# Molecular recognition between a minibinder and a pyrophosphokinase

The target is 2-amino-4-hydroxy-6-hydroxymethyldihydropteridine pyrophosphokinase from Saccharospirillaceae, an enzyme of folate biosynthesis.

Target sequence: MSHAWIALGSNLGDSGALLDEALEQIAQLPDSQLLASSARYRTAPIGGPEQPDYLNAACLIDTHLEPTELLQALQQIEQSAGRERHERWGPRTLDLDIIAIDNLLSTDPILTLPHPRAHQRAFVLYPLADLSPRPLIAGHNVQHWLDLVADQAIKRLPD

Starting binder: RSILEIFEDDDLTLEEMIELAMQEGAFDPEMAEALLRLARRFGDEFAQHFARKQFFRQYGFRPN

Predicted complex (target, then binder):
């Protein structure tokens, strides 16, 4: 079994329901178990006064899936959300990203581990800080990176 | 017809998506090779989904 940290995001459609459905589907992945999920976080769009806010969360699973099998399974969850709600329009309403799998390092462009930009993003780091254990990202713990993104506006939503 | 709308077209082949994204400067050759490996393992549909996601992140607006 491996620990995998997954980031969830949505800014189109009913974002709260999309994240709930995604977490339910992640909990049902084969050879996997949902261990924890974070609070929800909201960020306002910058420079776009009439765009929906972004809603973000993270979760921790145990899994026997290979990293690329996990990627495929998560993409199936993304596609089911987009296909049913936005058949004609381009942007997907749900994003699922693998942030880290144990301490694996990968430079493969389709599956870079840890995620190459997570340490720069409050909307990834704040949800990860709700989880235990937490991943190392770019050689440092989540708290190290949180101190460096304090200027990014983000709001934790009530449970 | 925006480039983002063209990428959402279900009739576009993986090879066409790669060529278009390289012309737009979104994909380099290493990404193109990785997408072809993904397609050989999991099929064109999964590679196309990944390509759309990556292209959107390069050319779509995401203020978040």
């Amino acid at each position: 079994m491996s620990h995998a940290w997954i980031a969830l995001g949505s800014n189109l459609g009913d974002s709260g329901a999309l994240l709930d459905e995604a977490l339910e589907q992640i909990a049902q992945l084969p050879d996997s178990q949902l261990l924890a999920s974070s609070a929800r976080y909201r960020t306002a769009p910058i420079g776009g006064p009439e765009q929906p806010d972004y809603l973000n969360a993270a979760c921790l699973i145990d899994t026997h899936l290979e990293p690329t099998e996990l990627l495929q399974a998560l993409q199936q969850i993304e596609q089911s959300a987009g296909r049913e709600r936005h058949e004609r329009w381009g942007p997907r309403t749900l994003d699922l990203d693998i942030i880290a799998i144990d301490n694996l390092l990968s430079t493969d462009p389709i599956l870079t581990l840890p995620h190459p930009r997570a340490h720069q993003r409050a909307f990834v780091l704040y949800p990860l800080a709700d989880l235990s254990p937490r991943p190392l990202i770019a050689g440092h713990n989540v708290q190290h990176w949180l101190d460096l993104v304090a200027d990014q506006a983000i709001k934790r939503l009530p449970d | 017809r925006s480039i983002l709308e063209i990428f959402e077209d279900d009739d576009l082949t993986l090879e066409e998506m790669i060529e278009l994204a390289m012309q737009e400067g979104a994909f380099d050759p290493e990404m193109a090779e990785a997408l072809l490996r993904l397609a050989r393992r999991f099929g064109d549909e999964f590679a196309q989904h990944f390509a759309r996601k990556q292209f959107f992140r390069q050319y779509g607006f995401r203020p978040n």

Helix 3 of this 64-residue binder rests on target Pro109 and Ile110, with salt bridges to Glu66 and Asp108. Helix 4 follows the target helix bearing Gln72, Gln75 and Glu78, then reaches target Asp97. The binder's tail lies over target Tyr54 and Phe123.

All structures and binding effects described here are computational predictions, not measurements. Each variant is compared with the template, the best design so far. Replaced residues always belong to the binder, and the partners they contact belong to the target.

## Glu5Asp, Ala34Met and Arg41Phe

Glu5 grazes target Trp89, Ala34 rests on Pro109, and Arg41 bonds to Glu66 and Thr68. The variant ranks far worse, with no reliable binding arrangement. Phenylalanine cannot keep the salt bridge, and methionine may crowd Pro109.

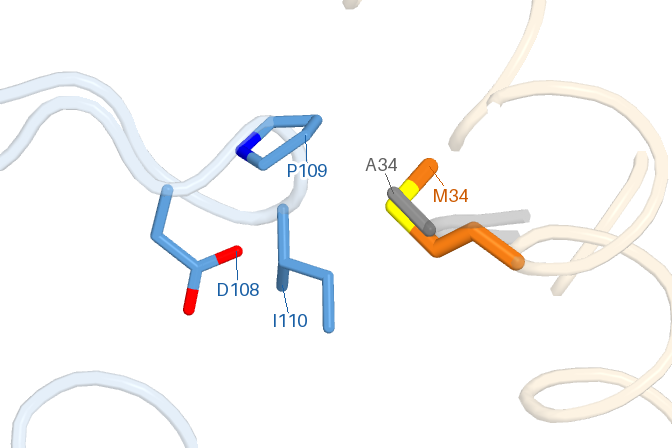
Ala34Met near target Asp108, Pro109 and Ile110, with the old side chain gray, the new one orange and target residues blue. In every panel, a dashed line is a polar contact in that particular model; the text counts only contacts that most of the models share.

## Arg62Ile and Pro63Gln

Both tail residues lie on target Tyr54, while Arg62 also pairs with Asp95 and Pro63 touches Pro45. This variant ranks better and becomes the template.

The binder shifts, setting Ile62 against target Pro91, Arg92 and Asp95. Gln63 hydrogen-bonds to Thr43, Asn56 and Tyr54 and leans on Phe123, largely taking over from binder Asn64. An amide offers hydrogen bonds that proline cannot, which may outweigh the lost salt bridge.

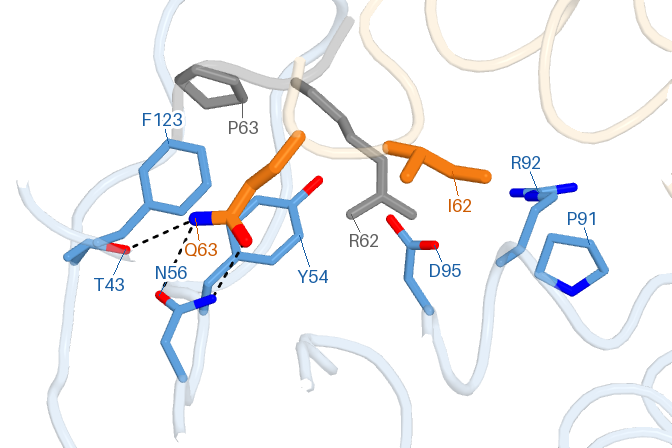
Arg62Ile and Pro63Gln among target Thr43, Tyr54, Asn56, Arg92 and Asp95, with the old binder laid onto the new pose.

## Glu8Ala, Phe61Asp and Ile62Arg

Glu8 pairs with target Arg92, Phe61 covers Pro49, and Ile62 meets Pro91, Arg92 and Asp95. Together, the replacements are expected to reduce affinity.

Ala8 touches target Trp89, and Asp61 gives up the Pro49 contact. Arg62 regains its Asp95 salt bridge but sits beside the positive Arg92, now without Glu8 to offset that charge. Repulsion and lost nonpolar packing are both plausible costs.

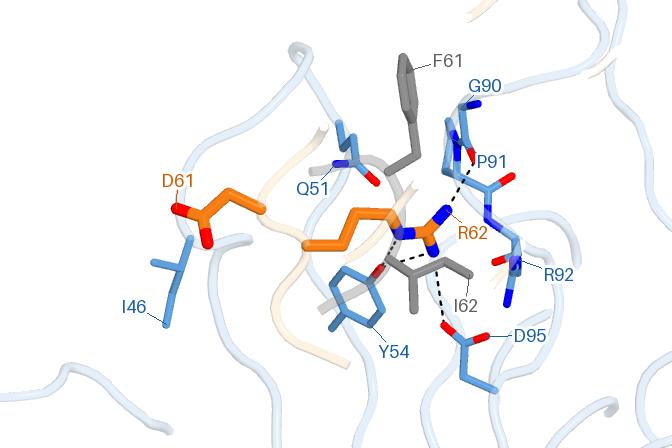
Phe61Asp and Ile62Arg near target Ile46, Tyr54, Arg92 and Asp95.

## Ala34Ser, Phe42Arg and Glu45Ile

Ala34 sits on target Pro109, Phe42 lies against Thr68 and Gln72, and Glu45 brushes Gln79. The variant ranks lower.

Ser34 gains a hydrogen bond to target Asp108, Arg42 bonds to Thr68 and Gln72, and Ile45 remains peripheral. These additions apparently do not repay the loss of the ring and of binder Arg41's salt bridge to Glu66.

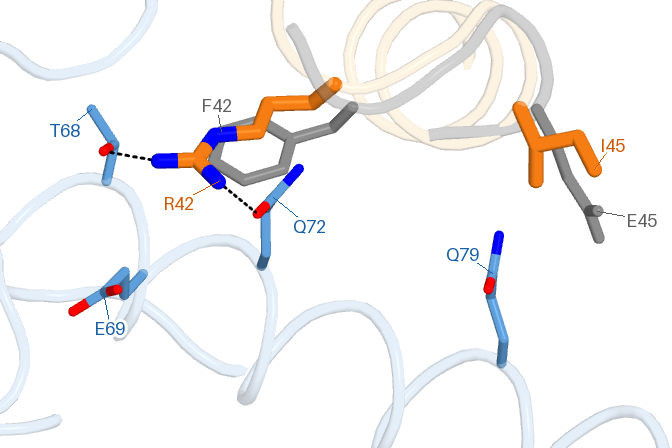
Phe42Arg and Glu45Ile beside target Thr68, Glu69, Gln72 and Gln79.

## Asp9Glu and Phe42Leu

Asp9 only just reaches target Arg88, while Phe42 covers Thr68 and Gln72. Though chemically conservative, the pair ranks far worse and yields no dependable pose. Since position 9 is marginal, the likelier explanation is that leucine lacks the ring's broad, flat surface.

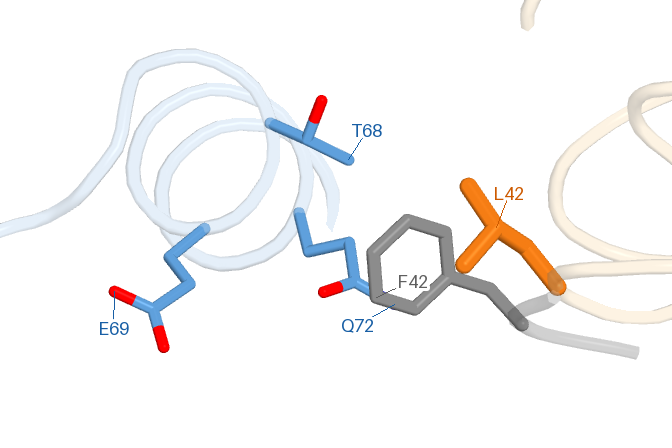
Phe42Leu facing target Thr68, Glu69 and Gln72.

## Phe42Met, Lys53Met and Gln63Ala

Phe42 rests on the target helix, Lys53 bridges Glu78, Asp95 and Asp97, and Gln63 bonds to Thr43 and Asn56. Replacing them is predicted to destabilize the complex severely, leaving the binder's placement uncertain. A ring, a charge and an amide disappear together, so their separate importance cannot be judged.

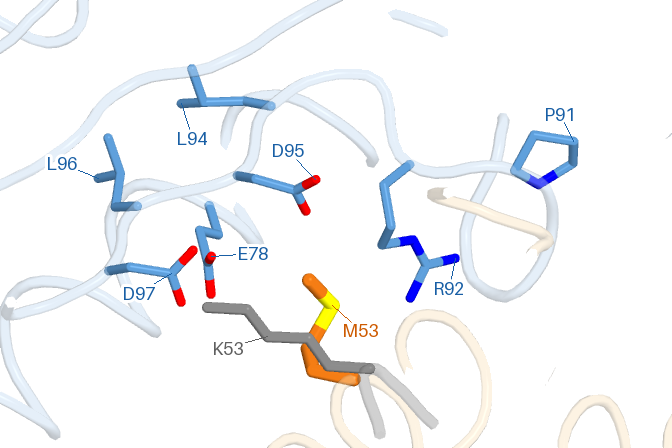
Lys53Met near target Glu78, Asp95, Leu96 and Asp97.

## Ala34Gly, Leu35Ile and Asn64Gln

Ala34 contacts target Pro109, Leu35 skims Ile110, and Asn64 hydrogen-bonds to Arg117 and Arg121. The variant ranks higher, and all three replacements carry forward.

Gly34 and Ile35 only brush target Ile110, and Gln64 lies loosely near Arg117, Arg121 and Phe123. The contacts do not explain the gain.

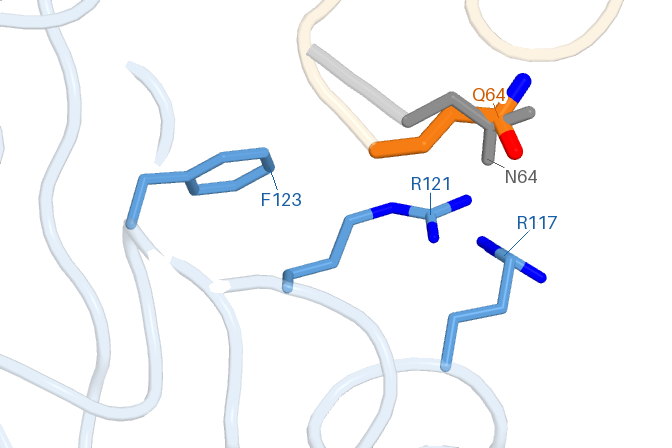
Asn64Gln near target Arg117, Arg121 and Phe123.

## Lys53Asn and Tyr59His

Lys53 reaches the carboxylates of target Glu78, Asp95 and Asp97 and the backbone of Leu96. Tyr59 grazes Gly48. A reduction in affinity is expected for this pair.

Asn53 keeps only a hydrogen bond to target Glu78, while His59 stays peripheral, near Pro49. A short, neutral side chain probably cannot satisfy this acidic cluster.

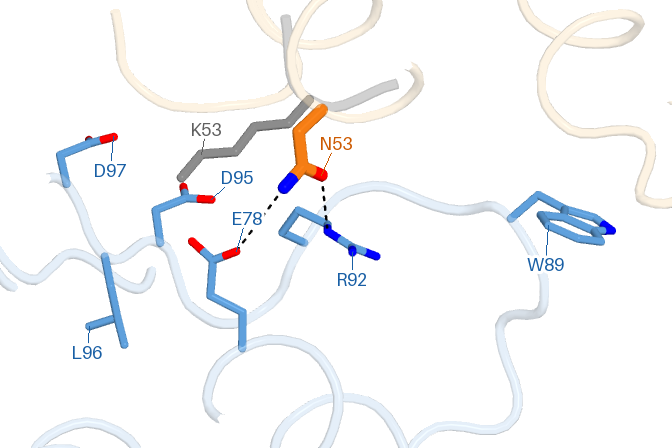
Lys53Asn among target Glu78, Asp95, Leu96 and Asp97.

## Arg37Lys, Arg57Phe and Gly60Asn

Arg37 pairs with target Asp108. Arg57 pairs with Asp95 and Asp97, despite the nearby positive Arg117, and Gly60 skirts Gly47, Gly48 and Gln51. The variant ranks far lower and has no credible docking position. Lysine preserves the charge at 37, so suspicion falls on the uncharged ring facing the aspartates, although losing glycine could also strain the tail.

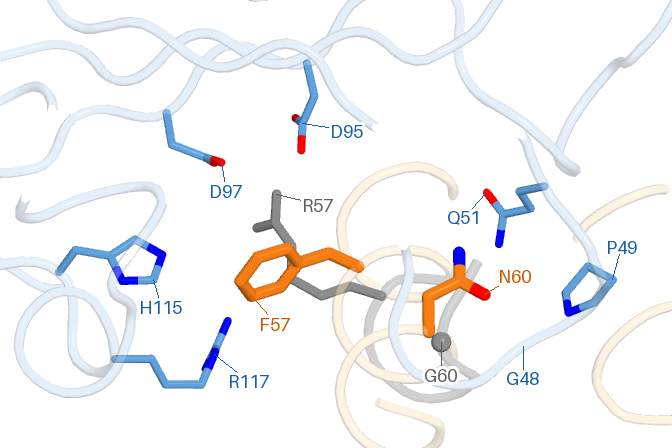
Arg57Phe and Gly60Asn, laid onto the template's pose, near target Gly48, Gln51, Asp95 and Asp97.

## Gly34Arg and Phe50Ala

Gly34 lies at the edge of target Ile110, and Phe50 nestles against Leu71, Gln75 and Ile110. These replacements are expected to reduce affinity sharply.

Arg34 finds no lasting partner, Ala50 scarcely reaches target Gln75, and the salt bridges of binder Arg37 and Arg41 vanish. Uncovering the hydrophobic patch, perhaps combined with crowding at 34, seems to loosen helix 3.

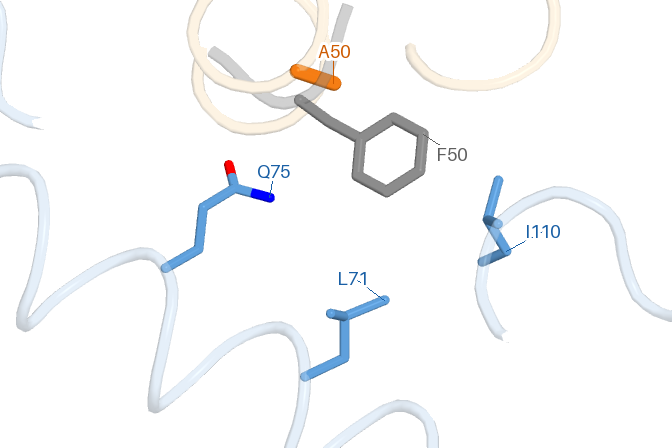
Phe50Ala opposite target Leu71, Gln75 and Ile110.

## Met31Tyr and Phe42Arg

Met31 lies on target Pro109, and Phe42 on Thr68 and Gln72. The variant ranks far worse, with no well-defined complex. Arg42 kept a pose in an earlier, lower-ranking variant, so the bulky tyrosine or the changed template may compound the loss of the ring.

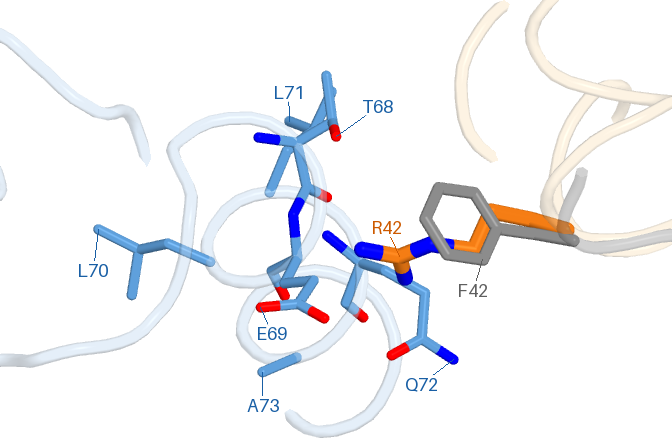
Phe42Arg, laid onto the template's pose, beside target Thr68, Glu69 and Gln72.

## Arg52Leu and Ile62Trp

Arg52 lightly touches target Trp89, and Ile62 fits against Arg92 and Asp95. The pair is predicted to destabilize the complex greatly.

Leu52 has no steady partner, and Trp62 retains only target Arg92. The binder shifts, breaking the hydrogen bond from its His49 to target Glu78. The indole may be too large for isoleucine's place.

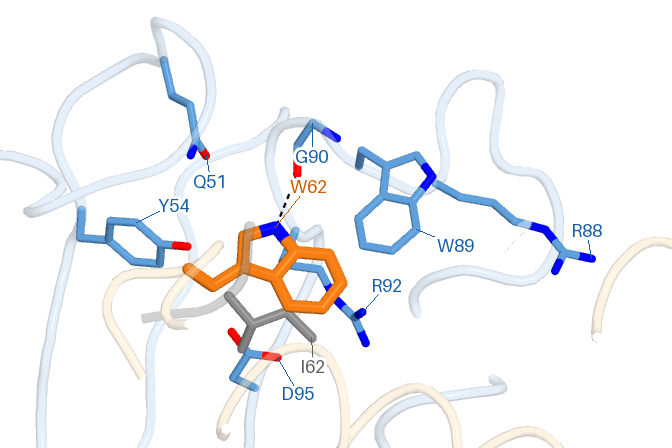
Ile62Trp near target Tyr54, Trp89, Arg92 and Asp95.

## Phe42His, Gln63Arg and Gln64Trp

Phe42 covers target Thr68 and Gln72, Gln63 bonds to Thr43 and Asn56, and Gln64 sits loosely near Arg117 and Phe123. This combination ranks far lower.

Arg63 preserves those hydrogen bonds, and Trp64 packs extensively among target Asp97, His115, Phe123 and Val124. His42, however, bonds to Gln72 but leaves Thr68, and binder Arg41 loses its salt bridge to Glu66. Weaker anchoring of helix 3 may contribute, though the contacts hardly explain so large a drop.

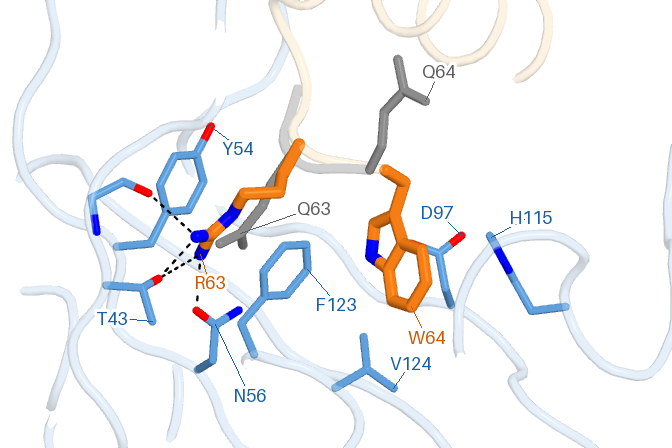
Gln63Arg and Gln64Trp among target Thr43, Asn56, Asp97, His115 and Phe123.

## Glu8Leu, Phe46Ser and Phe61Leu

Glu8 contacts target Arg88 and Trp89, Phe46 lies on Leu71, Gln72 and Gln75, and Phe61 covers Pro49. The replacements are expected to enhance affinity, making this variant the template.

Leu8 rests on target Trp89, and Leu61 keeps the Pro49 contact. Ser46 hydrogen-bonds to Gln72 and, through a backbone interaction, to Gln75, while binder His49 gains packing on Glu78. A small polar residue plausibly suits the glutamines, and leucine the indole, but their shares are unknown.

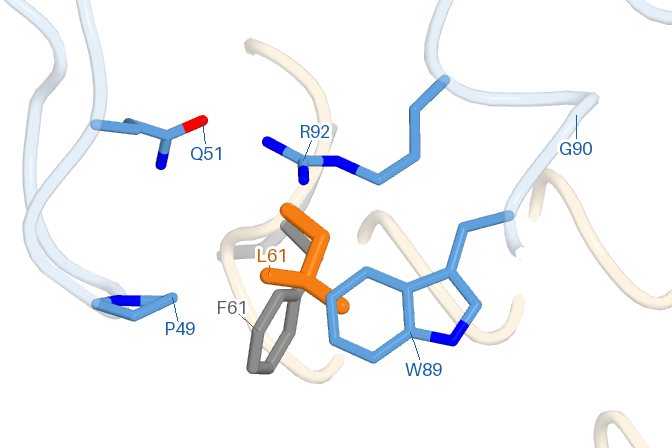
Phe61Leu near target Pro49, Gln51 and Trp89.

## Glu30Met, His49Asn and Phe50Glu

Glu30 brushes target Pro109. His49 bonds to Glu78 amid Gln75, Gln79 and Pro91, and Phe50 lies on Gln75 and Ile110. The variant ranks worse.

Met30 now packs against target Pro109, but Asn49 loses Glu78 and Pro91, and Glu50 makes only glancing contact. A carboxylate is probably a poor match for Leu71 and Ile110.

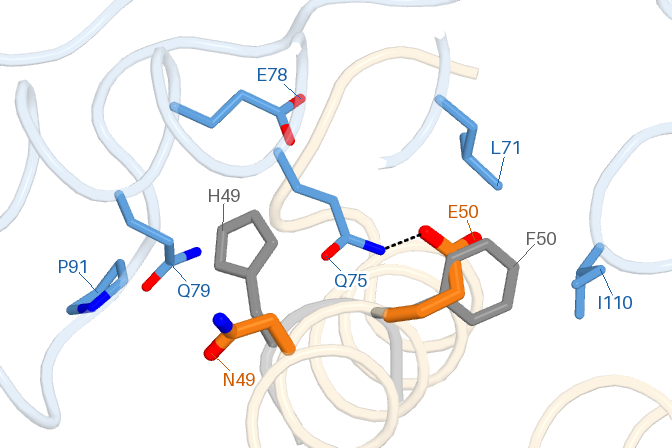
His49Asn and Phe50Glu facing target Leu71, Gln75, Glu78 and Ile110.

## His49Glu and Gln64His

His49 bonds to target Glu78, and Gln64 makes backbone hydrogen bonds with Arg117 and Arg121. The pair is predicted to destabilize the complex.

Glu49 retains only target Gln79, His64 loses those backbone bonds, and binder Lys53 parts from Asp95. Repulsion between Glu49 and target Glu78 may disturb helix 4.

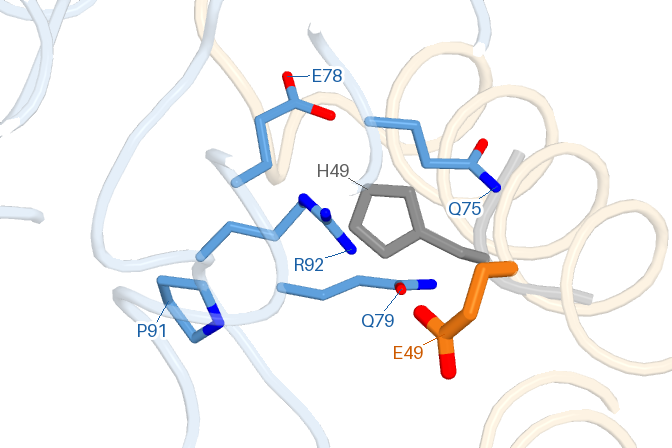
His49Glu near target Gln75, Glu78, Gln79 and Pro91.

## What the target wants from a binder

The best design carries Glu8Leu, Ala34Gly, Leu35Ile, Phe46Ser, Phe61Leu, Arg62Ile, Pro63Gln and Asn64Gln. It ranks far better than the start, with a confidently predicted interface.

Final binder: RSILEIFLDDDLTLEEMIELAMQEGAFDPEMAEGILRLARRFGDESAQHFARKQFFRQYGLIQQ

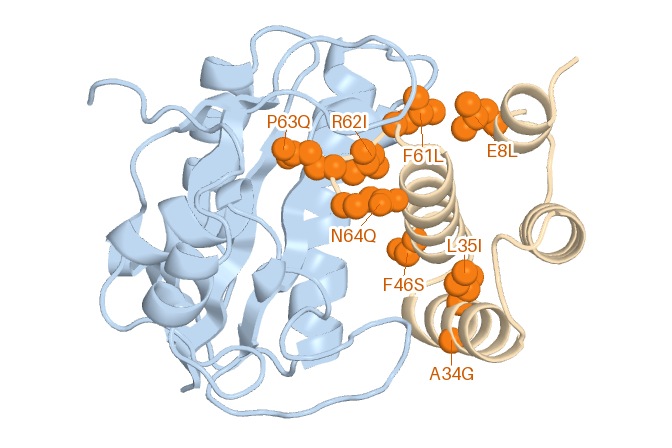
The final complex, with the target pale blue, the binder pale orange and side chains that differ from the start as orange spheres.

Because replacements came in groups, each positional preference is an inference. The predictions favor long, positive side chains facing the target's acids: binder Lys53 and Arg57 at the Glu78, Asp95 and Asp97 cluster, Arg37 at Asp108, and Arg41 at Glu66 and Glu69. They also favor phenylalanine at binder position 42, over target Thr68 and Gln72, and at 50, over Gln75 and Ile110.

Hydrogen bonding suits binder Ser46 at target Gln72, His49 at Glu78, and Gln63 at Thr43 and Asn56. Medium-sized aliphatic residues suit position 8 on target Trp89, 61 on Pro49, and 62 beside Arg92.

The predictions disfavor neutralizing binder positions 41, 53 or 57, replacing Phe42 or Phe50, putting an acid at 49 or 61, and adding bulk at 34 or 62.